# Fitting a nanobody to a four helix bundle protein

A helical surface that mixes oily and polar groups poses a chemical problem. A binder has to shield the nonpolar side chains from water while offering partners to any polar groups it covers. Here the target is a four helix bundle protein from Bacteroidota, possibly one domain of a larger protein, and the binder is a 115-residue nanobody. Every structure and outcome below comes from prediction, with no binding tested by experiment.

Target sequence: MQNFKELHIWQESMELVKEIYIITSAYPEAEKFGLVQQMRRAAVSIPSNIAEGAGRNSLLEFKRFLTISISSSNELETQLGISEMMDFIEEDVSKELQHKINILRKRVYSFIKAIDHSTNTISKT

Starting nanobody: QVQLQESGGGLVQAGGSLRLSCAVSGITVSIYAMYWYRQAPGKQRELVAIILIENYIGYADSAKGRFTISRDNTKNTVYLQMDNLKPEDTAVYYCNAFKSDVPYWGQGTQVTVSS

Here is the predicted structure of the unmutated complex.
Amino acid sequence: MQNFKELHIWQESMELVKEIYIITSAYPEAEKFGLVQQMRRAAVSIPSNIAEGAGRNSLLEFKRFLTISISSSNELETQLGISEMMDFIEEDVSKELQHKINILRKRVYSFIKAIDHSTNTISKT
Amino acid sequence: QVQLQESGGGLVQAGGSLRLSCAVSGITVSIYAMYWYRQAPGKQRELVAIILIENYIGYADSAKGRFTISRDNTKNTVYLQMDNLKPEDTAVYYCNAFKSDVPYWGQGTQVTVSS
Repeated sequence: MQNFKELHIWQESMELVKEIYIITSAYPEAEKFGLVQQMRRAAVSIPSNIAEGAGRNSLLEFKRFLTISISSSNELETQLGISEMMDFIEEDVSKELQHKINILRKRVYSFIKAIDHSTNTISKT
Repeated sequence: QVQLQESGGGLVQAGGSLRLSCAVSGITVSIYAMYWYRQAPGKQRELVAIILIENYIGYADSAKGRFTISRDNTKNTVYLQMDNLKPEDTAVYYCNAFKSDVPYWGQGTQVTVSS
């Protein structure tokens, strides 16, 4: 059983959640049950699915949960773009967070590619 | 230039242990996925163990509980500790790295387990 807390992708996604909670705390009260709630849900989903996948005894299941984390990161990036369009956050804050999301997504995708390689190699003997 | 060199194979009696080594150059083992495969005569090559870039470790069912993959970043070397060996473990064992969508293979090391 892997300790998911040792994974940098989990650690970095947890820091991203903290940053999303901080920036969304300054959003208009009207967004409390709108964009704020949606962004926090999407952000929390990223490390939650990494942890769930790491607890499985199957590389294919790990990949499945990592794919869900990537999907949640895309949702969050879209919501961040909406936040910028509505002037809820500054452009430089939005760009910095989008950069962090992109780095995280690339690291998660590297895990998926490594798992895919292991599957493909079996068939090439 | 990427090069992988396996060593540590040999003949061992059932129930014994071997430690395989894969010396790697041209790739930093701490930042790329590393793999052990094996191929028995007349069989398809099969995954034995994987160690991912952040120390996520996976094993084939046949290896779980008996084999341990690890790496030593100071020596840029990947290991496969094989305990409680069985005749069914007899195979050529290959070290593999995957960098930029390109697989790199060693020449393999023979492991023979006698009953």

Residues are numbered sequentially along each chain, without an antibody numbering scheme. In the starting model, the nanobody's CDR2 loop lies against target H8, L59, F62 and F111, while CDR1 and CDR3 meet the helix bearing target K113, A114 and H117. All substitutions are in the binder. Each variant is compared with the parent sequence, meaning the best design up to that point.

## F98S

Q: Binder F98, in CDR3, rests against target H117. What happens with a small, polar serine there?

A: The substitution is predicted to destabilize the complex, and the parent sequence stays. No reliable pose emerges, so new contacts cannot be read. Serine probably offers too little surface to cover the histidine ring.

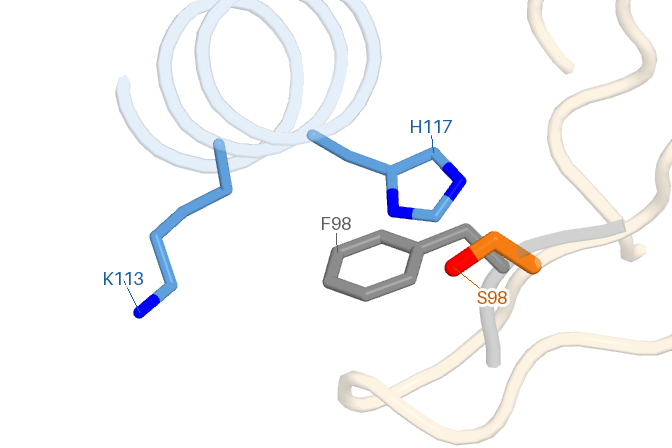
F98S near target K113 and H117, with the old side chain gray, the new one orange and target residues blue. These views use one predicted model apiece and draw its polar contacts as dashes; a bond that most other predictions lack is treated as absent in the text.

## D101Y

Q: Binder D101, in CDR3, forms a salt bridge with target K113. How does tyrosine fare in its place?

A: Tyrosine is predicted to destabilize the complex and is set aside. The modelled placement is uncertain, but a neutral ring cannot pair its charge with lysine, which plausibly explains the cost.

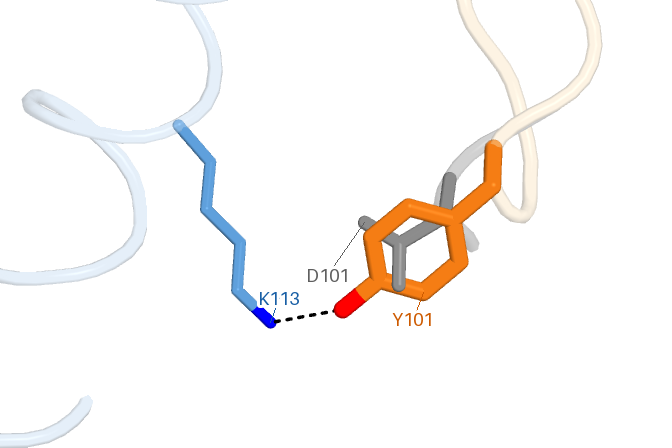
D101Y beside target K113.

## E54P

Q: In CDR2, binder E54 hydrogen bonds to the backbone of target H8 and I9 and touches H8 and F111. What does proline do here?

A: Strong destabilization is predicted, so E54 remains. The variant finds no dependable pose. Proline has no carboxylate to accept backbone hydrogen bonds, and its ring may also distort the loop.

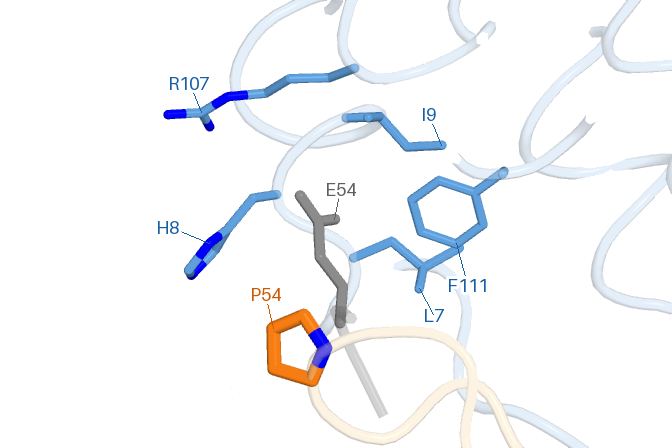
E54P overlaid on the parent pose, with target L7, H8, I9, R107 and F111.

## Y35E and F98I

Q: Binder Y35, in CDR1, hydrogen bonds to the backbone of target A114 and lies against A114, H117 and S118. Binder F98 also touches target H117. What follows from glutamate at 35 and isoleucine at 98?

A: The pair is predicted to destabilize the complex severely and is dropped. No trustworthy pose results. Removing both aromatic rings from the same helix face is a likely cause, though their shares cannot be separated.

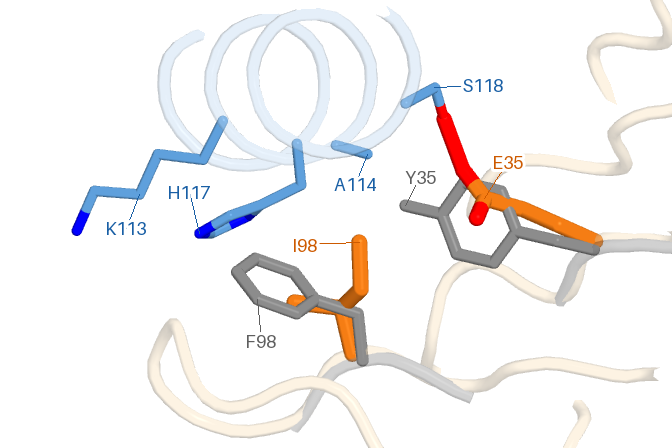
Y35E and F98I near target K113, A114, H117 and S118.

## G58F

Q: Binder G58, in CDR2, has no lasting contact with the target. What is the effect of phenylalanine?

A: It is predicted to stabilize the complex, and this variant becomes the parent sequence. The new ring settles against target L59, while binder framework residue L47 loses touch with target S118. The gain probably comes from covering a leucine that glycine cannot reach.

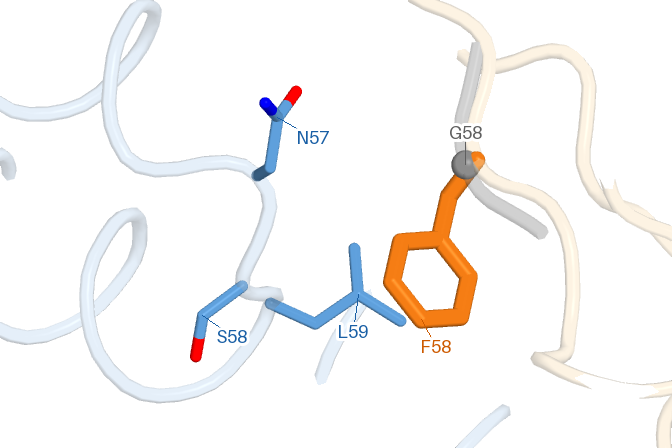
G58F with target N57, S58 and L59.

## I57Q

Q: Binder I57, in CDR2, hydrogen bonds to target Q2 through its own backbone. How does glutamine compare?

A: Predicted stability is essentially unchanged, and the parent sequence is kept. The backbone bond survives, as it needs no particular side chain. Elsewhere, target H117 trades its contacts with binder Y35 and N96 for a hydrogen bond to binder D101, and binder Y37 bonds to the backbone of target S118.

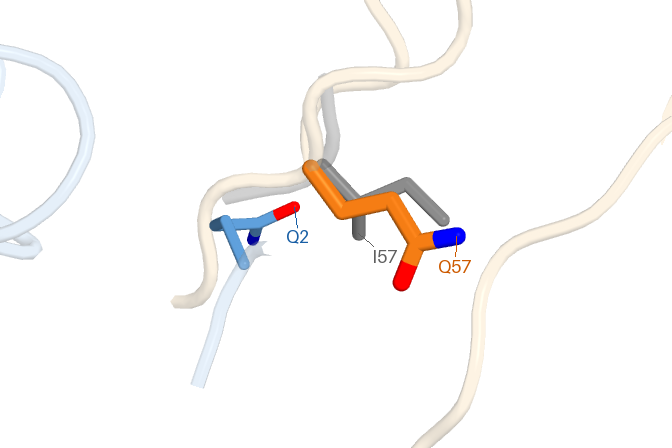
I57Q beside target Q2.

## I53F

Q: Binder I53, in CDR2, leans on target F111. What does the larger phenylalanine bring?

A: The complex is predicted to be about as stable as before, so I53 stays. The ring reaches target S110 and A114 as well as F111. A wider footprint does not guarantee a gain, and the contacts do not reveal why none appears here.

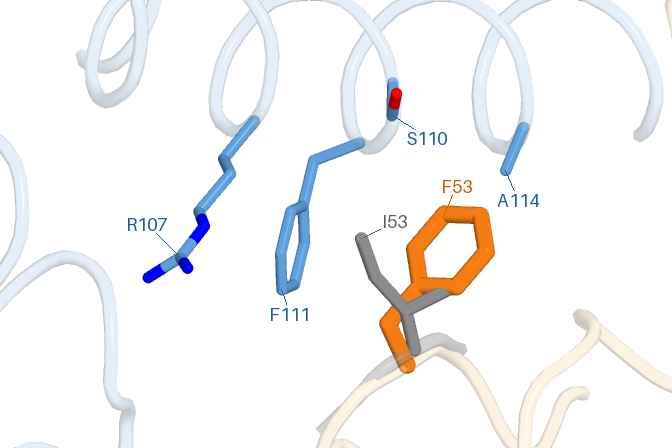
I53F with target R107, S110, F111 and A114.

## F58N

Q: Binder F58 sits against target L59. What happens when it becomes a smaller, polar asparagine?

A: Little change in stability is predicted, and F58 is retained. Asparagine also rests on target L59. This suggests that the advantage over glycine lies in having a side chain there, or in a less flexible backbone, and does not require an aromatic ring.

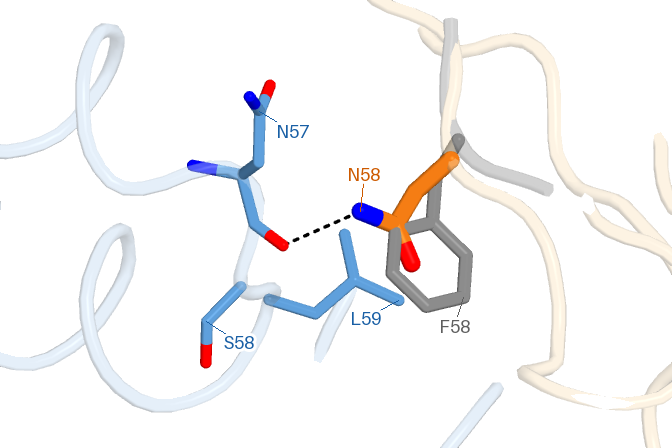
F58N with target N57, S58 and L59.

## E54D

Q: Binder E54 now touches target L7, H8 and F111 and bonds to the backbone of H8 and I9. What does shortening it to aspartate do?

A: The shorter acid is predicted to stabilize the complex and joins F58 in the parent sequence. It keeps the packing and the bond to the target H8 backbone, and exchanges the I9 bond for one to the H8 side chain. Aspartate may hold its carboxylate in place with less loss of freedom. Binder F98 also gains target A114 and binder L47 regains target S118, while binder I53 leaves target F111.

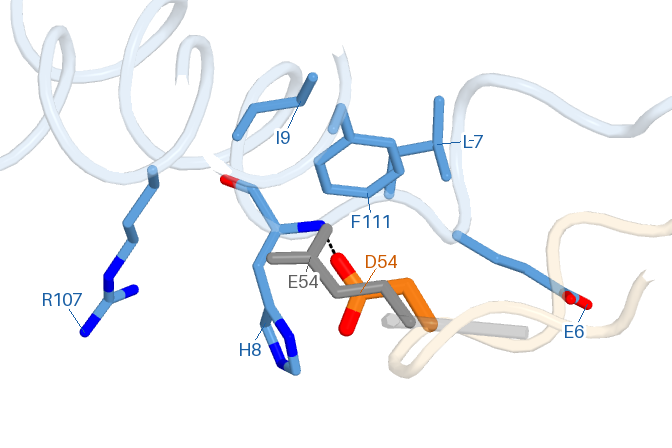
E54D with target E6, L7, H8, I9, R107 and F111.

## Y32S and N55G

Q: Binder Y32, in CDR1, makes no consistent target contact, and binder N55, in CDR2, only grazes target Q2. How do serine at 32 and glycine at 55 fare?

A: Together they are predicted to destabilize the complex, and neither is kept. Their own contacts hardly change and do not explain the result. Contacts around target H117 and S118 shift, so an indirect effect on loop shape is possible.

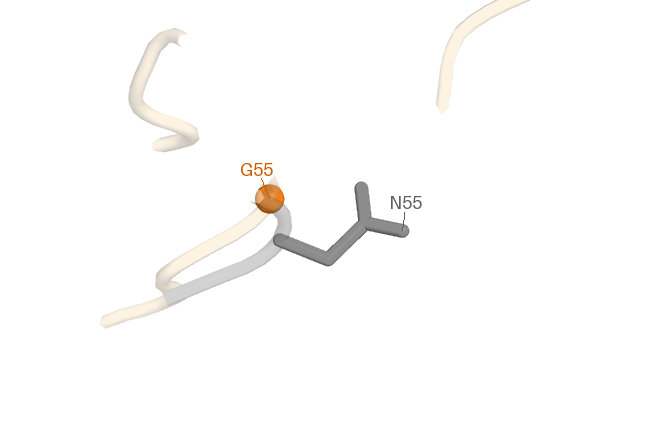
N55G, with no target residue near enough to be drawn.

## N55L and F98N

Q: Binder N55 brushes target Q2, while binder F98 now covers target K113, A114 and H117. What comes of leucine at 55 and asparagine at 98?

A: The prediction is a large destabilization, leaving the parent sequence in place. Binder L55 still only brushes target Q2. Binder N98 touches and hydrogen bonds to target H117 but gives up K113 and A114. Lost ring packing would fit the F98S result, although N55L may contribute too.

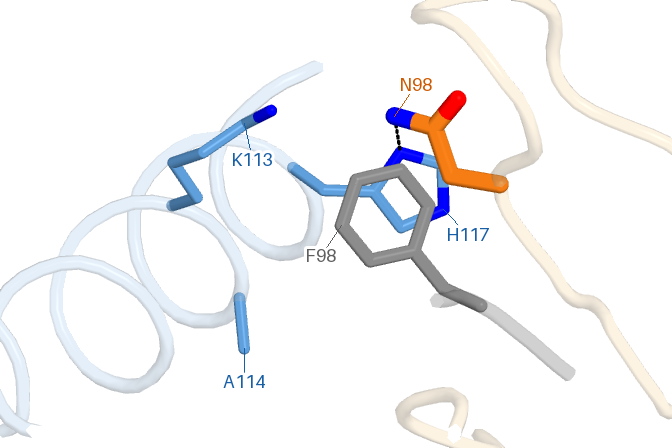
F98N with target K113, A114 and H117.

## I50L and N96L

Q: Binder I50, in CDR2, contacts target L59, and binder N96, in CDR3, hydrogen bonds to target H117. What if both become leucine?

A: This variant is predicted to destabilize the complex and is not carried forward. Binder L50 still meets target L59, while binder L96 loses the hydrogen bond and touches target T121. The lost bond is a doubtful explanation, since it also disappears with I57Q at no evident cost. Altered packing at either position could be responsible.

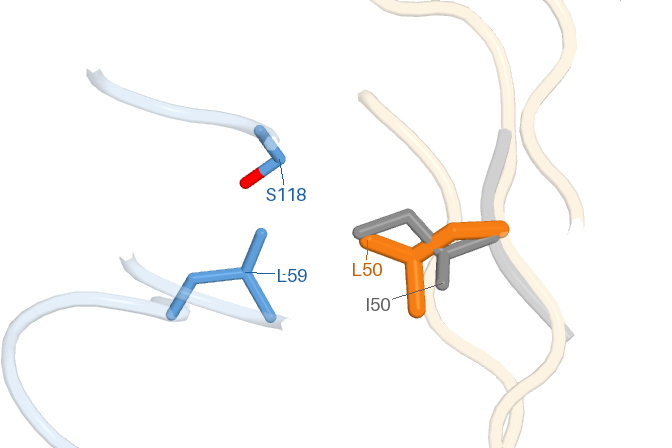
I50L with target L59 and S118.

## D54E and Y56N

Q: Binder D54 bonds to target H8 and touches L7 and F111, while binder Y56, in CDR2, lies against target Q2, A54 and F62. What do glutamate at 54 and asparagine at 56 do?

A: They are predicted to destabilize the complex sharply, and both are discarded. No credible pose is found. Earlier parent sequences dock with E54, so suspicion falls on losing the tyrosine ring, but Y56N is not tested alone.

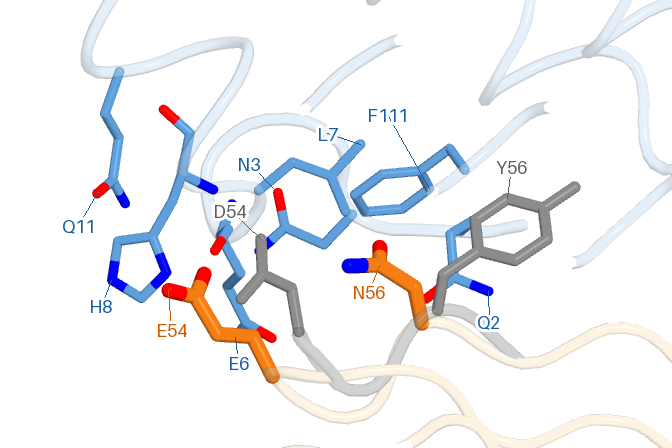
Y56N and D54E overlaid on the parent pose, with target Q2, N3, E6, L7, H8, Q11 and F111.

## I57T

Q: Binder I57 still meets target Q2 through a backbone hydrogen bond. How does threonine, with its hydroxyl, compare?

A: No appreciable shift in stability is predicted, so the parent sequence stands. Threonine keeps that bond and adds a side-chain bond to target Q2, and neighboring contacts adjust. Near the target's exposed N-terminus, such a bond may be worth little more than one to water.

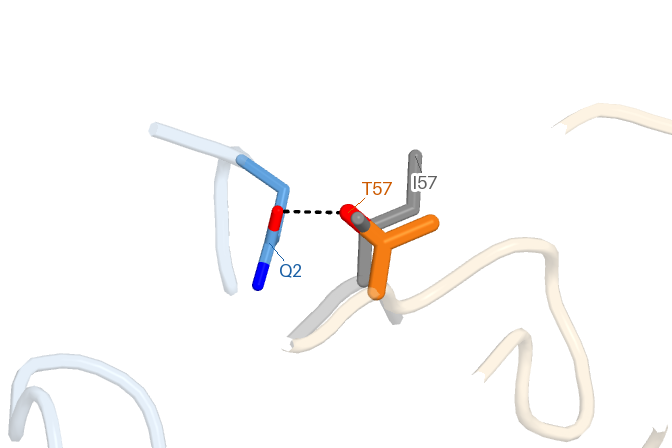
I57T beside target Q2.

## L52R

Q: Binder L52, in CDR2, presses on target F111. What is the effect of arginine?

A: Arginine is predicted to destabilize the complex greatly, and L52 stays. With no reliable pose, the reason is an inference: a long, charged side chain is probably costly to bury in this nonpolar patch.

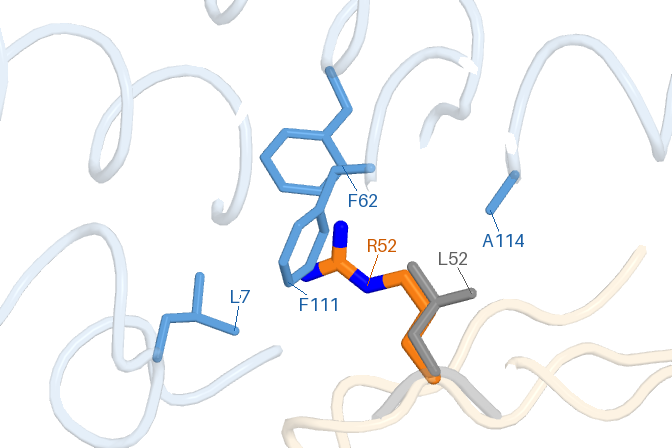
L52R overlaid on the parent pose, with target L7, F62, F111 and A114.

## N55L and F58M

Q: Binder N55 skims target Q2, and binder F58 now rests on target S58 and L59. How do leucine at 55 and methionine at 58 fare?

A: Destabilization is predicted, and the pair is dropped. Binder L55 gains a backbone hydrogen bond to target Q2, and binder M58 touches target N57, S58 and L59. These added contacts do not explain the loss. Every variant that replaces N55 does worse, but each also carries a second substitution.

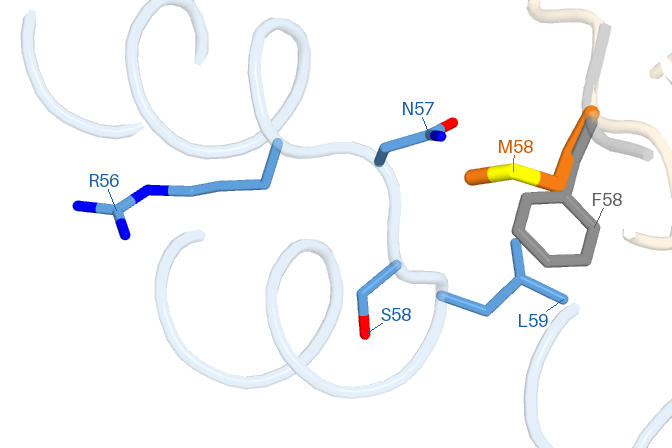
F58M with target R56, N57, S58 and L59.

## L52F and I57P

Q: Binder L52 touches target F111, and the backbone of binder I57 bonds to target Q2. What follows from phenylalanine at 52 and proline at 57?

A: The pair is predicted to stabilize the complex and enters the parent sequence. Binder F52 spans target F62, F111, A114 and I115, while binder P57 has no persistent target contact. Binder D61 gains a hydrogen bond to target N57, and contacts around target H117 rearrange. Fuller filling of the nonpolar patch is a plausible cause, but proline may also help by stiffening the loop, and neither substitution is isolated.

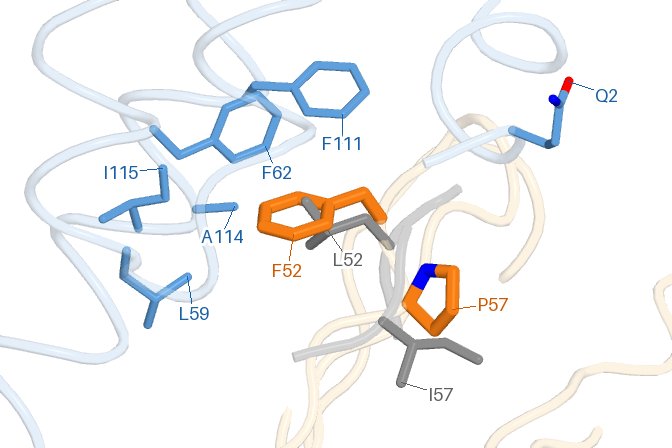
L52F and I57P with target Q2, L59, F62, F111, A114 and I115.

## The resulting nanobody

The best design overall carries L52F, E54D, I57P and G58F, all in CDR2. It is predicted to form a much more stable complex than the starting nanobody, with moderate confidence in the modelled interface.

Its sequence: QVQLQESGGGLVQAGGSLRLSCAVSGITVSIYAMYWYRQAPGKQRELVAIIFIDNYPFYADSAKGRFTISRDNTKNTVYLQMDNLKPEDTAVYYCNAFKSDVPYWGQGTQVTVSS

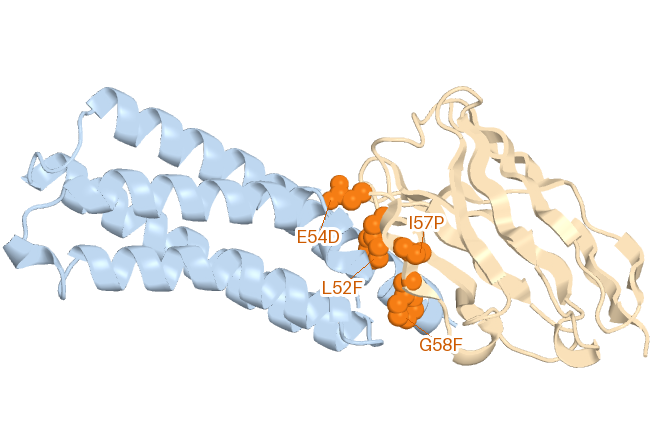
The whole final complex, with the target pale blue, the binder pale orange and side chains that differ from the start as orange spheres.

## What this target wants from a binder

The predictions favor nonpolar coverage of target F62, F111, A114 and I115, supplied by binder F52 (tested only with P57) and flanked by I53 and Y56. Beside this patch, they favor a short acid at binder 54 to engage target H8. Target L59 calls for a side chain at binder 58, where phenylalanine and asparagine do about equally well.

Along the target helix bearing K113 and H117, the models favor an aromatic ring at binder 98 and an acid at 101. Binder Y35 and Y56 also look worth preserving, though that evidence comes from paired substitutions. Binder 57 is tolerant, and its bond to target Q2 appears dispensable.

The predictions argue against arginine at binder 52, proline at 54, small polar residues at 98 and loss of the charge at 101. They also suggest caution with binder N55, despite its faint contact, and with assuming that an extra hydrogen bond or a broader contact will make a more stable complex.